Designing a nanobody against a DUF2344 domain-containing protein

The target is a DUF2344 domain-containing protein from Bacillota.

Target sequence: MITAKFSKIDYSRFLSHLDLQTIINRAIKRAGFIINYSQGFNPHPILKMSPPIPLGIKSSAEYFTTDIFVQDKGIFEEKIRDTLPKGIKIINTWQTEDQPKIAALSSAIGYSLNNLNRSIIRNILDEEESIISAFNRPPEEIKIMEDSGERLLIILPSGKNNIRIDTFISVLKEKFELSLKLTDVEKTILFLSHSNETINADKYLDFLSEKSFF

Starting nanobody, numbered sequentially along the chain: QVQLQESGGGLVQAGGSLRLSCAASGRTDSIKIMGWFRQAPGKEREFVATVFVDDGSTVYADFVKGRFTLSRDNAKNMVYLQMNSLKPEDTAVYYCGARLDTSSSRPSKKYVYWGQGTQVTVSS

This is the structural model for those sequences.
Amino acid sequence: MITAKFSKIDYSRFLSHLDLQTIINRAIKRAGFIINYSQGFNPHPILKMSPPIPLGIKSSAEYFTTDIFVQDKGIFEEKIRDTLPKGIKIINTWQTEDQPKIAALSSAIGYSLNNLNRSIIRNILDEEESIISAFNRPPEEIKIMEDSGERLLIILPSGKNNIRIDTFISVLKEKFELSLKLTDVEKTILFLSHSNETINADKYLDFLSEKSFF
Amino acid sequence: QVQLQESGGGLVQAGGSLRLSCAASGRTDSIKIMGWFRQAPGKEREFVATVFVDDGSTVYADFVKGRFTLSRDNAKNMVYLQMNSLKPEDTAVYYCGARLDTSSSRPSKKYVYWGQGTQVTVSS
């Protein structure tokens, strides 16, 4: 079954979760593929999405899962490329035996904050404990790291214990008097929980794809 | 091109511990994933745990439930499986497996190598 990683940028940042699902389903059909529907009294397309993020936040780590099988995943990549709207691009695909439960396994999201100077980054890192305490969460649930000399990586819980990135950004803006824009924030990593271990979604999908050929 | 050699199997009582080792040799620079699989008599080979060579990320089967810990020593091309709180259901032949990195969009089992296996027997 095909799973794809895609980016959501520019005007596509303002598409709702339901809009994305509808657009992707239509794009798959225009590419010449068939999405099957579930059995029973309330059929729905066998198309699952990664957890939604706040409107206006760009992402390079969105995922959808299908029941589509192709012998060569490169064929799927080629045919869907021109059926997706501007601002939605396929980054990678995997083929697995079963449809991965990406939304149910989601445990954390990594966000990149761009357009910060080194002084502001240092101040944020020095105040990490104070920032984290504002959320009344176990300190290990929130991580703030230097990604580069001009970027921060922020890891927030997703799913059941979700912390919204826009709420987190509001705390930073108030505490450090920042002029961050939504375009300075990008979802870059999805983390999954599997057997009480945390793993990057790309690594989990690589594993599921590779496991099928052991 | 890749040879895998397991060790550390044996007989242990329920609740006991064993540490399995797997040494990789040959063209080990192309290995993407290493890990452990097991096969009980009359059953299919099943996944236990794997590690990604590039960053050390691990994946465990659901039945492990924190009882097993996979670790590696990159300098020696060694992978270890620490098995704690062993149960009679864990009785099986444990195989070390390795999968090579490939750029092909058509995945194949020809890039997979297996060790000879090591017996683990857990008595009640």

All the structures and binding changes described here are computed predictions, not experimental observations.

1. The CDR3 substitution D101R is predicted to be advantageous relative to the starting nanobody. Neither the old aspartate nor the new arginine keeps a steady contact with the target, so the contacts do not explain the gain. Reversing the charge might alter the loop's shape or its longer-range electrostatics, but that is conjecture. This variant becomes the baseline.

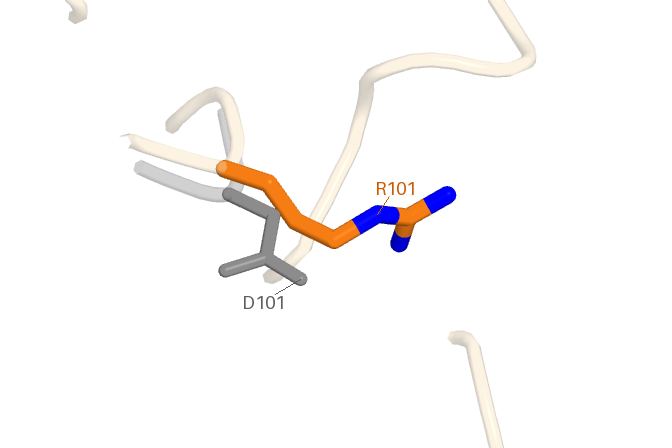
D101R, with no target residue near enough to draw; in the close-ups, old side chains are gray, new ones orange and target residues blue. Here and below, any dashes link polar atoms that lie close in one sampled model; the text follows the consensus of the predictions, so the two can differ.

2. A98Y, also in CDR3, is predicted to be damaging. The alanine only grazes the target's Phe214, and the much larger tyrosine does no more. Further along the loop, the nanobody's Ser105 loses its hydrogen bond to target Asp72, and Arg106 stops resting against that same residue. The extra bulk may shift CDR3 without adding any useful contact, and Ala98 stays.

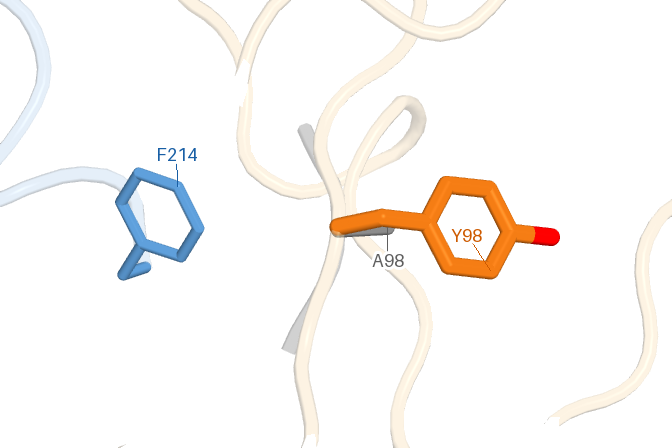
A98Y beside the target's Phe214.

3. For the CDR3 substitution S108N, the predicted effect is damaging. Serine makes a marginal contact with the target's Phe213, whereas asparagine has no lasting contact at all. So faint an interaction hardly explains the result, although the smaller residue may suit the local shape of the loop better. The baseline keeps Ser108.

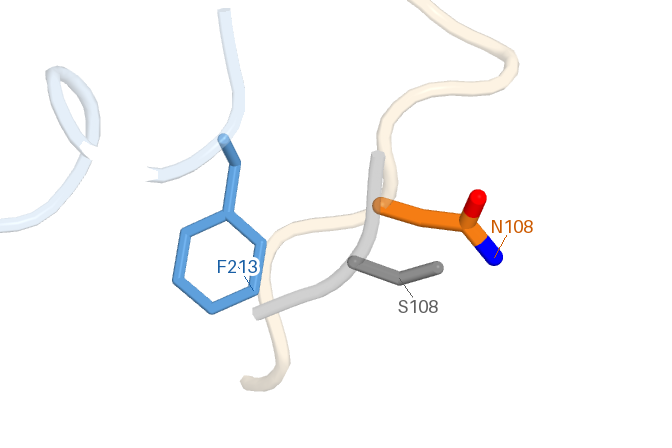
S108N near the target's Phe213.

4. This variant combines F52N and D54S in CDR2 with P107R in CDR3, and it is predicted to be severely damaging. In the baseline, the nanobody's Phe52 lies against Lys203, Asp206 and Phe207 on a target helix, Asp54 forms a salt bridge with target Lys203, and Pro107 leans on target Phe213. The variant cannot be placed reliably on the target, so its contacts are unknown. It gives up an aromatic ring, a negative charge and a rigid loop residue at once, and this comparison cannot divide the blame among them. None of the substitutions is kept.

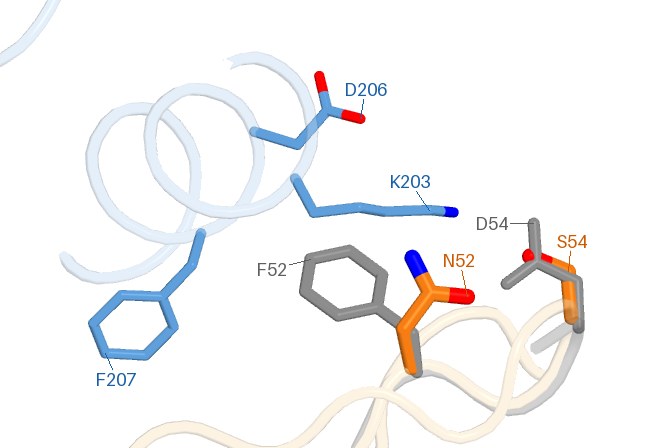
F52N and D54S with the target's Lys203, Asp206 and Phe207, the variant superimposed on the baseline's pose.

5. V59S in CDR2 is predicted to be highly damaging. The valine sits against the ring of the target's Phe207, which the nanobody's Phe47, Thr50 and Phe52 also touch. With serine, no dependable binding arrangement emerges. A small polar side chain is probably a poor replacement for valine's methyl groups in this largely nonpolar cluster, and Val59 remains.

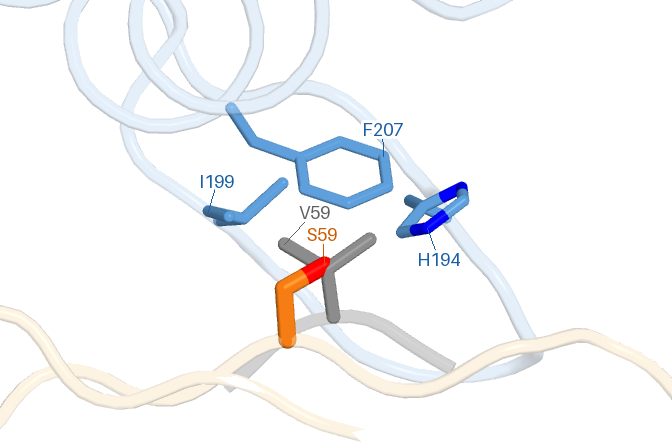
V59S with the target's His194, Ile199 and Phe207.

6. Next comes I33L in CDR1, which is predicted to be advantageous. The baseline's isoleucine contacts the target's Phe214, and leucine keeps that contact while also reaching target Glu210. In the framework, the nanobody's Phe47 gains contact with target Lys211. The two side chains have the same size and differ in where they branch, so the benefit plausibly comes from a closer fit with the neighbors present in this design. The new baseline carries Leu33 along with Arg101.

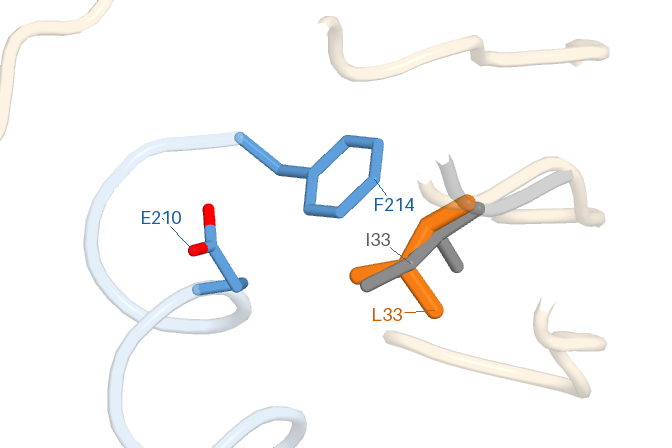
I33L beside the target's Glu210 and Phe214.

7. Reversing the neighboring CDR1 charge with K32E is predicted to be very damaging. The lysine lies against the target's Asp206 and forms a salt bridge with its Glu210, but glutamate holds no steady contact. The nanobody's Leu33, Phe47 and Phe52 also lose their respective contacts with target Glu210, Lys211 and Asp206, while its Val59 and Tyr60 pick up target His194 and Ser195. The likely cause is that an attraction to the acidic patch on the helix has become a repulsion. Lys32 is retained.

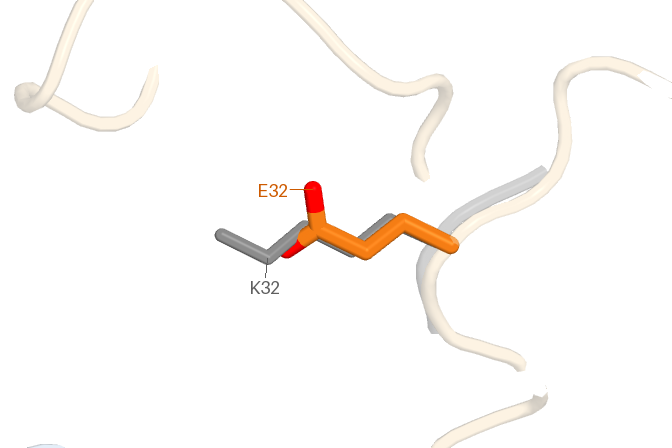
K32E, with the baseline nanobody superimposed on the variant's pose and no target residue close enough to show.

8. The variant with R99Q in CDR3 is predicted to be damaging. Arginine lies against the target's Glu210 and Phe214 and also forms a salt bridge with Glu210. Glutamine still touches both but cannot pair charges. Elsewhere, the nanobody's Leu33 leaves target Glu210 and its Asp62 loses a hydrogen bond to target Ser195, although Thr58 gains one to target Glu197. Glutamine may give up the charge attraction without offering better nonpolar contact in return. The baseline is unchanged.

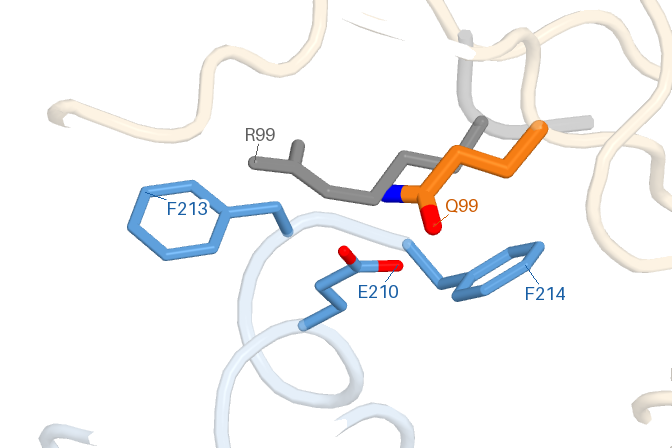
R99Q with the target's Glu210, Phe213 and Phe214.

9. With S57R in CDR2, the substitution is predicted to be strongly damaging. The small serine nestles against Ile199 on a target strand, and the arginine variant has no trustworthy modelled position on the target. A long cationic side chain could be too bulky here, or poorly placed so near the target's Lys203, but there is no reliable structure to decide between these ideas. Ser57 stays.

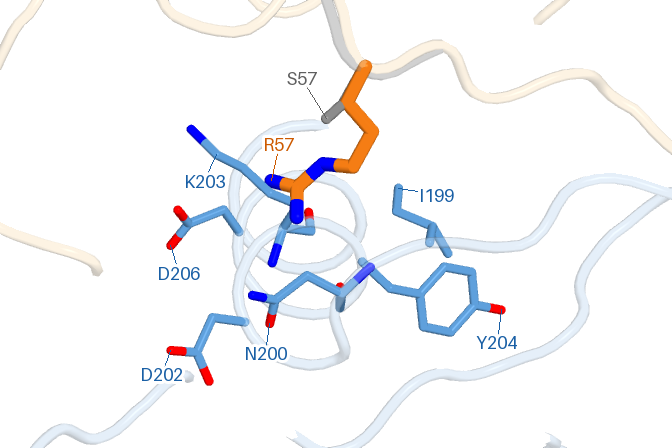
S57R among target residues including Ile199, Asp202, Lys203 and Tyr204, the variant overlaid on the baseline's pose.

10. Made on its own, the CDR2 substitution D54S is predicted to be severely damaging. Aspartate pairs with the target's Lys203, a salt bridge that neutral serine cannot make, and the complex can no longer be modelled with confidence. This suggests that the negative charge helps anchor CDR2. It also means D54S could have been enough to account for variant 4, leaving the separate effects of F52N and P107R unknown. Asp54 is kept.

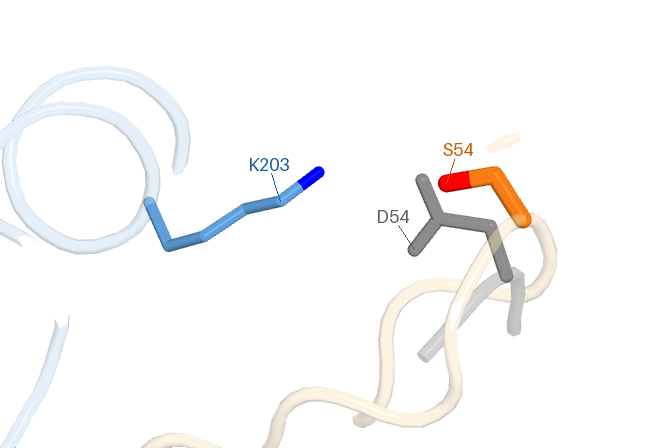
D54S next to the target's Lys203.

11. One position further along CDR2, D55P is predicted to be highly damaging. In the baseline, this aspartate also forms a salt bridge with the target's Lys203, while the proline variant finds no convincing placement. Proline removes the charge, restricts the backbone and lacks an amide hydrogen, so either lost attraction or a distorted loop could be responsible. The nanobody keeps Asp55.

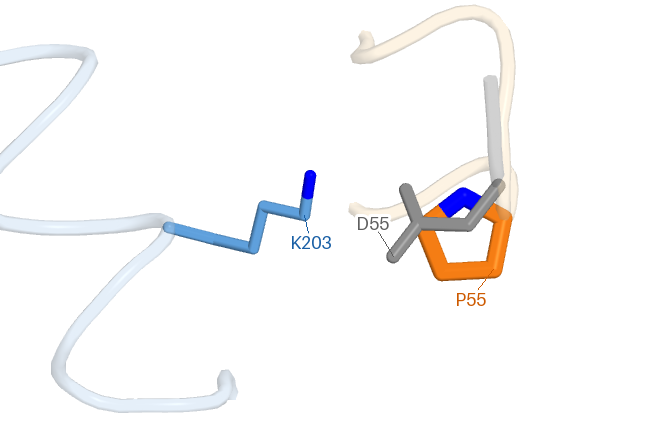
D55P next to the target's Lys203.

12. Back in CDR3, R99L is predicted to be advantageous. Like glutamine, leucine keeps contact with the target's Glu210 and Phe214 while giving up arginine's salt bridge. This time, however, the nanobody's Lys110 forms its own bridge to Glu210 and settles against target Phe213, and Val59 reaches target Tyr204. The nanobody loses the contacts of Leu33 with target Glu210 and Pro107 with target Phe213, as well as the hydrogen bond from Ser105 to target Asp72. Position 99 therefore need not be charged. Leucine may succeed where glutamine does not because it is a better nonpolar partner for Phe214, perhaps helped by Lys110 taking over the charge pairing. Leu99 joins the baseline.

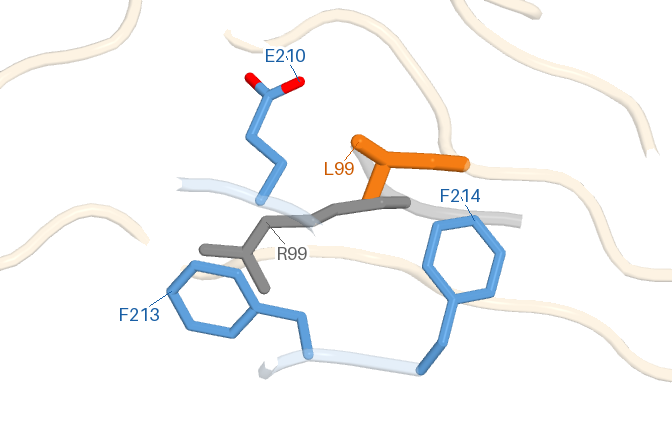
R99L with the target's Glu210, Phe213 and Phe214.

13. Enlarging a CDR2 ring with F52W is predicted to be very damaging. Phenylalanine contacts the target's Lys203, Asp206 and Phe207, and tryptophan keeps Lys203 and Phe207 but not Asp206. Nearby, the nanobody's Phe47, Thr50 and Val59 come away from target Lys211, Phe207 and Tyr204, respectively. Leu33 gains contact with target Phe214 and Pro107 with target Phe213, but these do not compensate. The larger ring seems to unsettle the fit along the helix, so Phe52 remains.

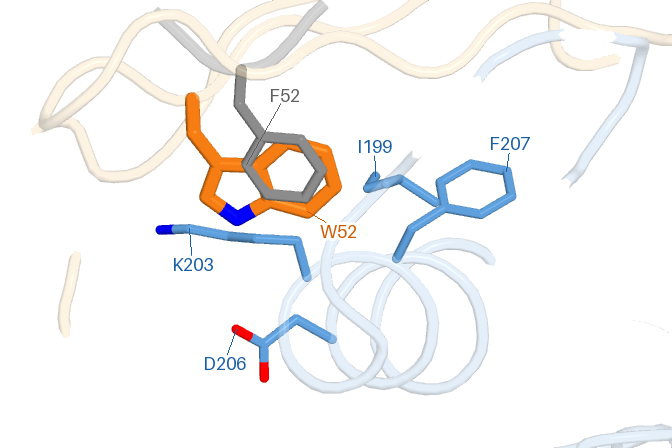
F52W with the target's Ile199, Lys203, Asp206 and Phe207.

14. At the base of CDR3, G97E is predicted to be strongly damaging. Glycine scarcely reaches the target's Phe214, whereas glutamate presses against it. The nanobody's Lys32 trades its close contact with target Glu210 for one with Asp206, and Phe47 and Val59 lose target Lys211 and Tyr204. Ser105 regains its hydrogen bond to target Asp72, and Pro107 returns to target Phe213. More contact at the substituted site is evidently not enough: a long, charged side chain probably fits poorly beside the nonpolar ring of Phe214. The substitution is discarded.

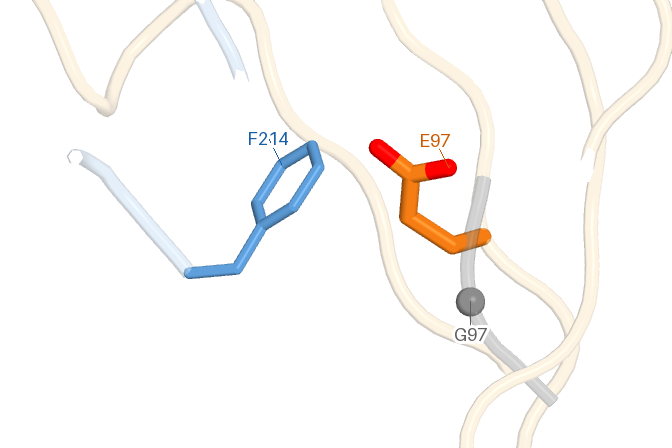
G97E beside the target's Phe214.

15. Together, L33I in CDR1 and G97S and L99Y in CDR3 are predicted to be advantageous. In the baseline, Leu33 only brushes the target's Phe207, Glu210 and Phe214, while the restored isoleucine sits firmly against both phenylalanines. Ser97 reaches target Phe214 without glutamate's length or charge, and Tyr99 preserves leucine's contacts with Glu210 and Phe214. The nanobody's Phe52 exchanges target Asp206 for Ile199, Asp55 moves against target Lys203, and Pro107 gains target Ser209. Lys110 loses both its salt bridge to target Glu210 and its contact with target Phe213. The gain may reflect a better collective fit around Phe214, but no single substitution can be credited. All three are carried forward.

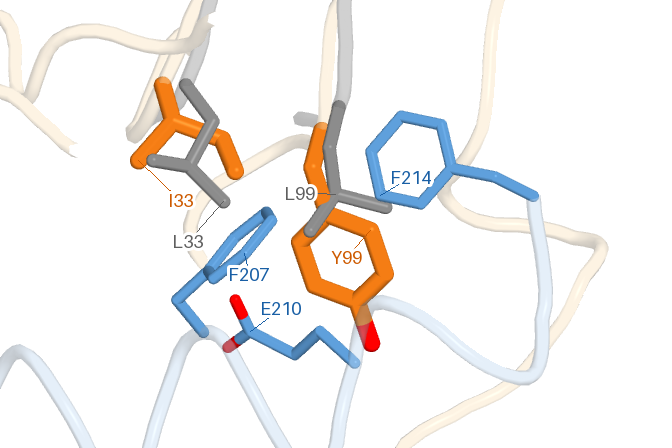
L99Y and L33I with the target's Phe207, Glu210 and Phe214.

Variant 15 is the best design overall and is predicted to bind far better than the starting nanobody, with a confidently modelled interface. Its net substitutions are G97S, R99Y and D101R, since position 33 has returned to isoleucine.

Final nanobody: QVQLQESGGGLVQAGGSLRLSCAASGRTDSIKIMGWFRQAPGKEREFVATVFVDDGSTVYADFVKGRFTLSRDNAKNMVYLQMNSLKPEDTAVYYCSAYLRTSSSRPSKKYVYWGQGTQVTVSS

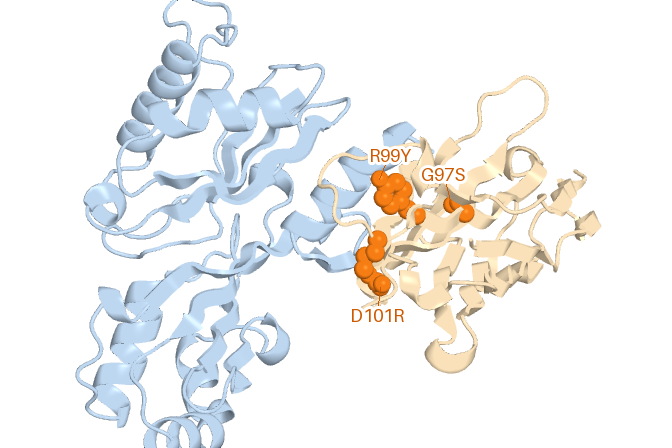
The final complex, with the target in pale blue, the nanobody in pale orange and the side chains that differ from the start as orange spheres.

For this target, the predictions favor a binder that covers Phe207 and Phe214 with closely fitting, mostly nonpolar side chains. The nanobody's Ile33, Phe47, Thr50, Phe52 and Val59 surround the first ring, while Ile33, Phe37, Ser97, Tyr99, Val112 and Trp114 meet the second. Position 33 takes isoleucine or leucine, apparently depending on its neighbors. Position 99 does best with a hydrophobic side chain, either leucine or, in the final combination, tyrosine.

Around this core, the predictions favor matched charges: binder Lys32 facing the target's Asp206 and Glu210, and binder Asp54 and Asp55 facing its Lys203. Arginine is preferred to aspartate at binder position 101, though no direct contact explains why. Small residues appear to suit positions 57, 97, 98 and 108. The changes to avoid are a negative charge at 32 or 97, serine at 54 or 59, proline at 55, glutamine at 99, asparagine at 108, and added bulk such as tryptophan at 52, arginine at 57 or tyrosine at 98.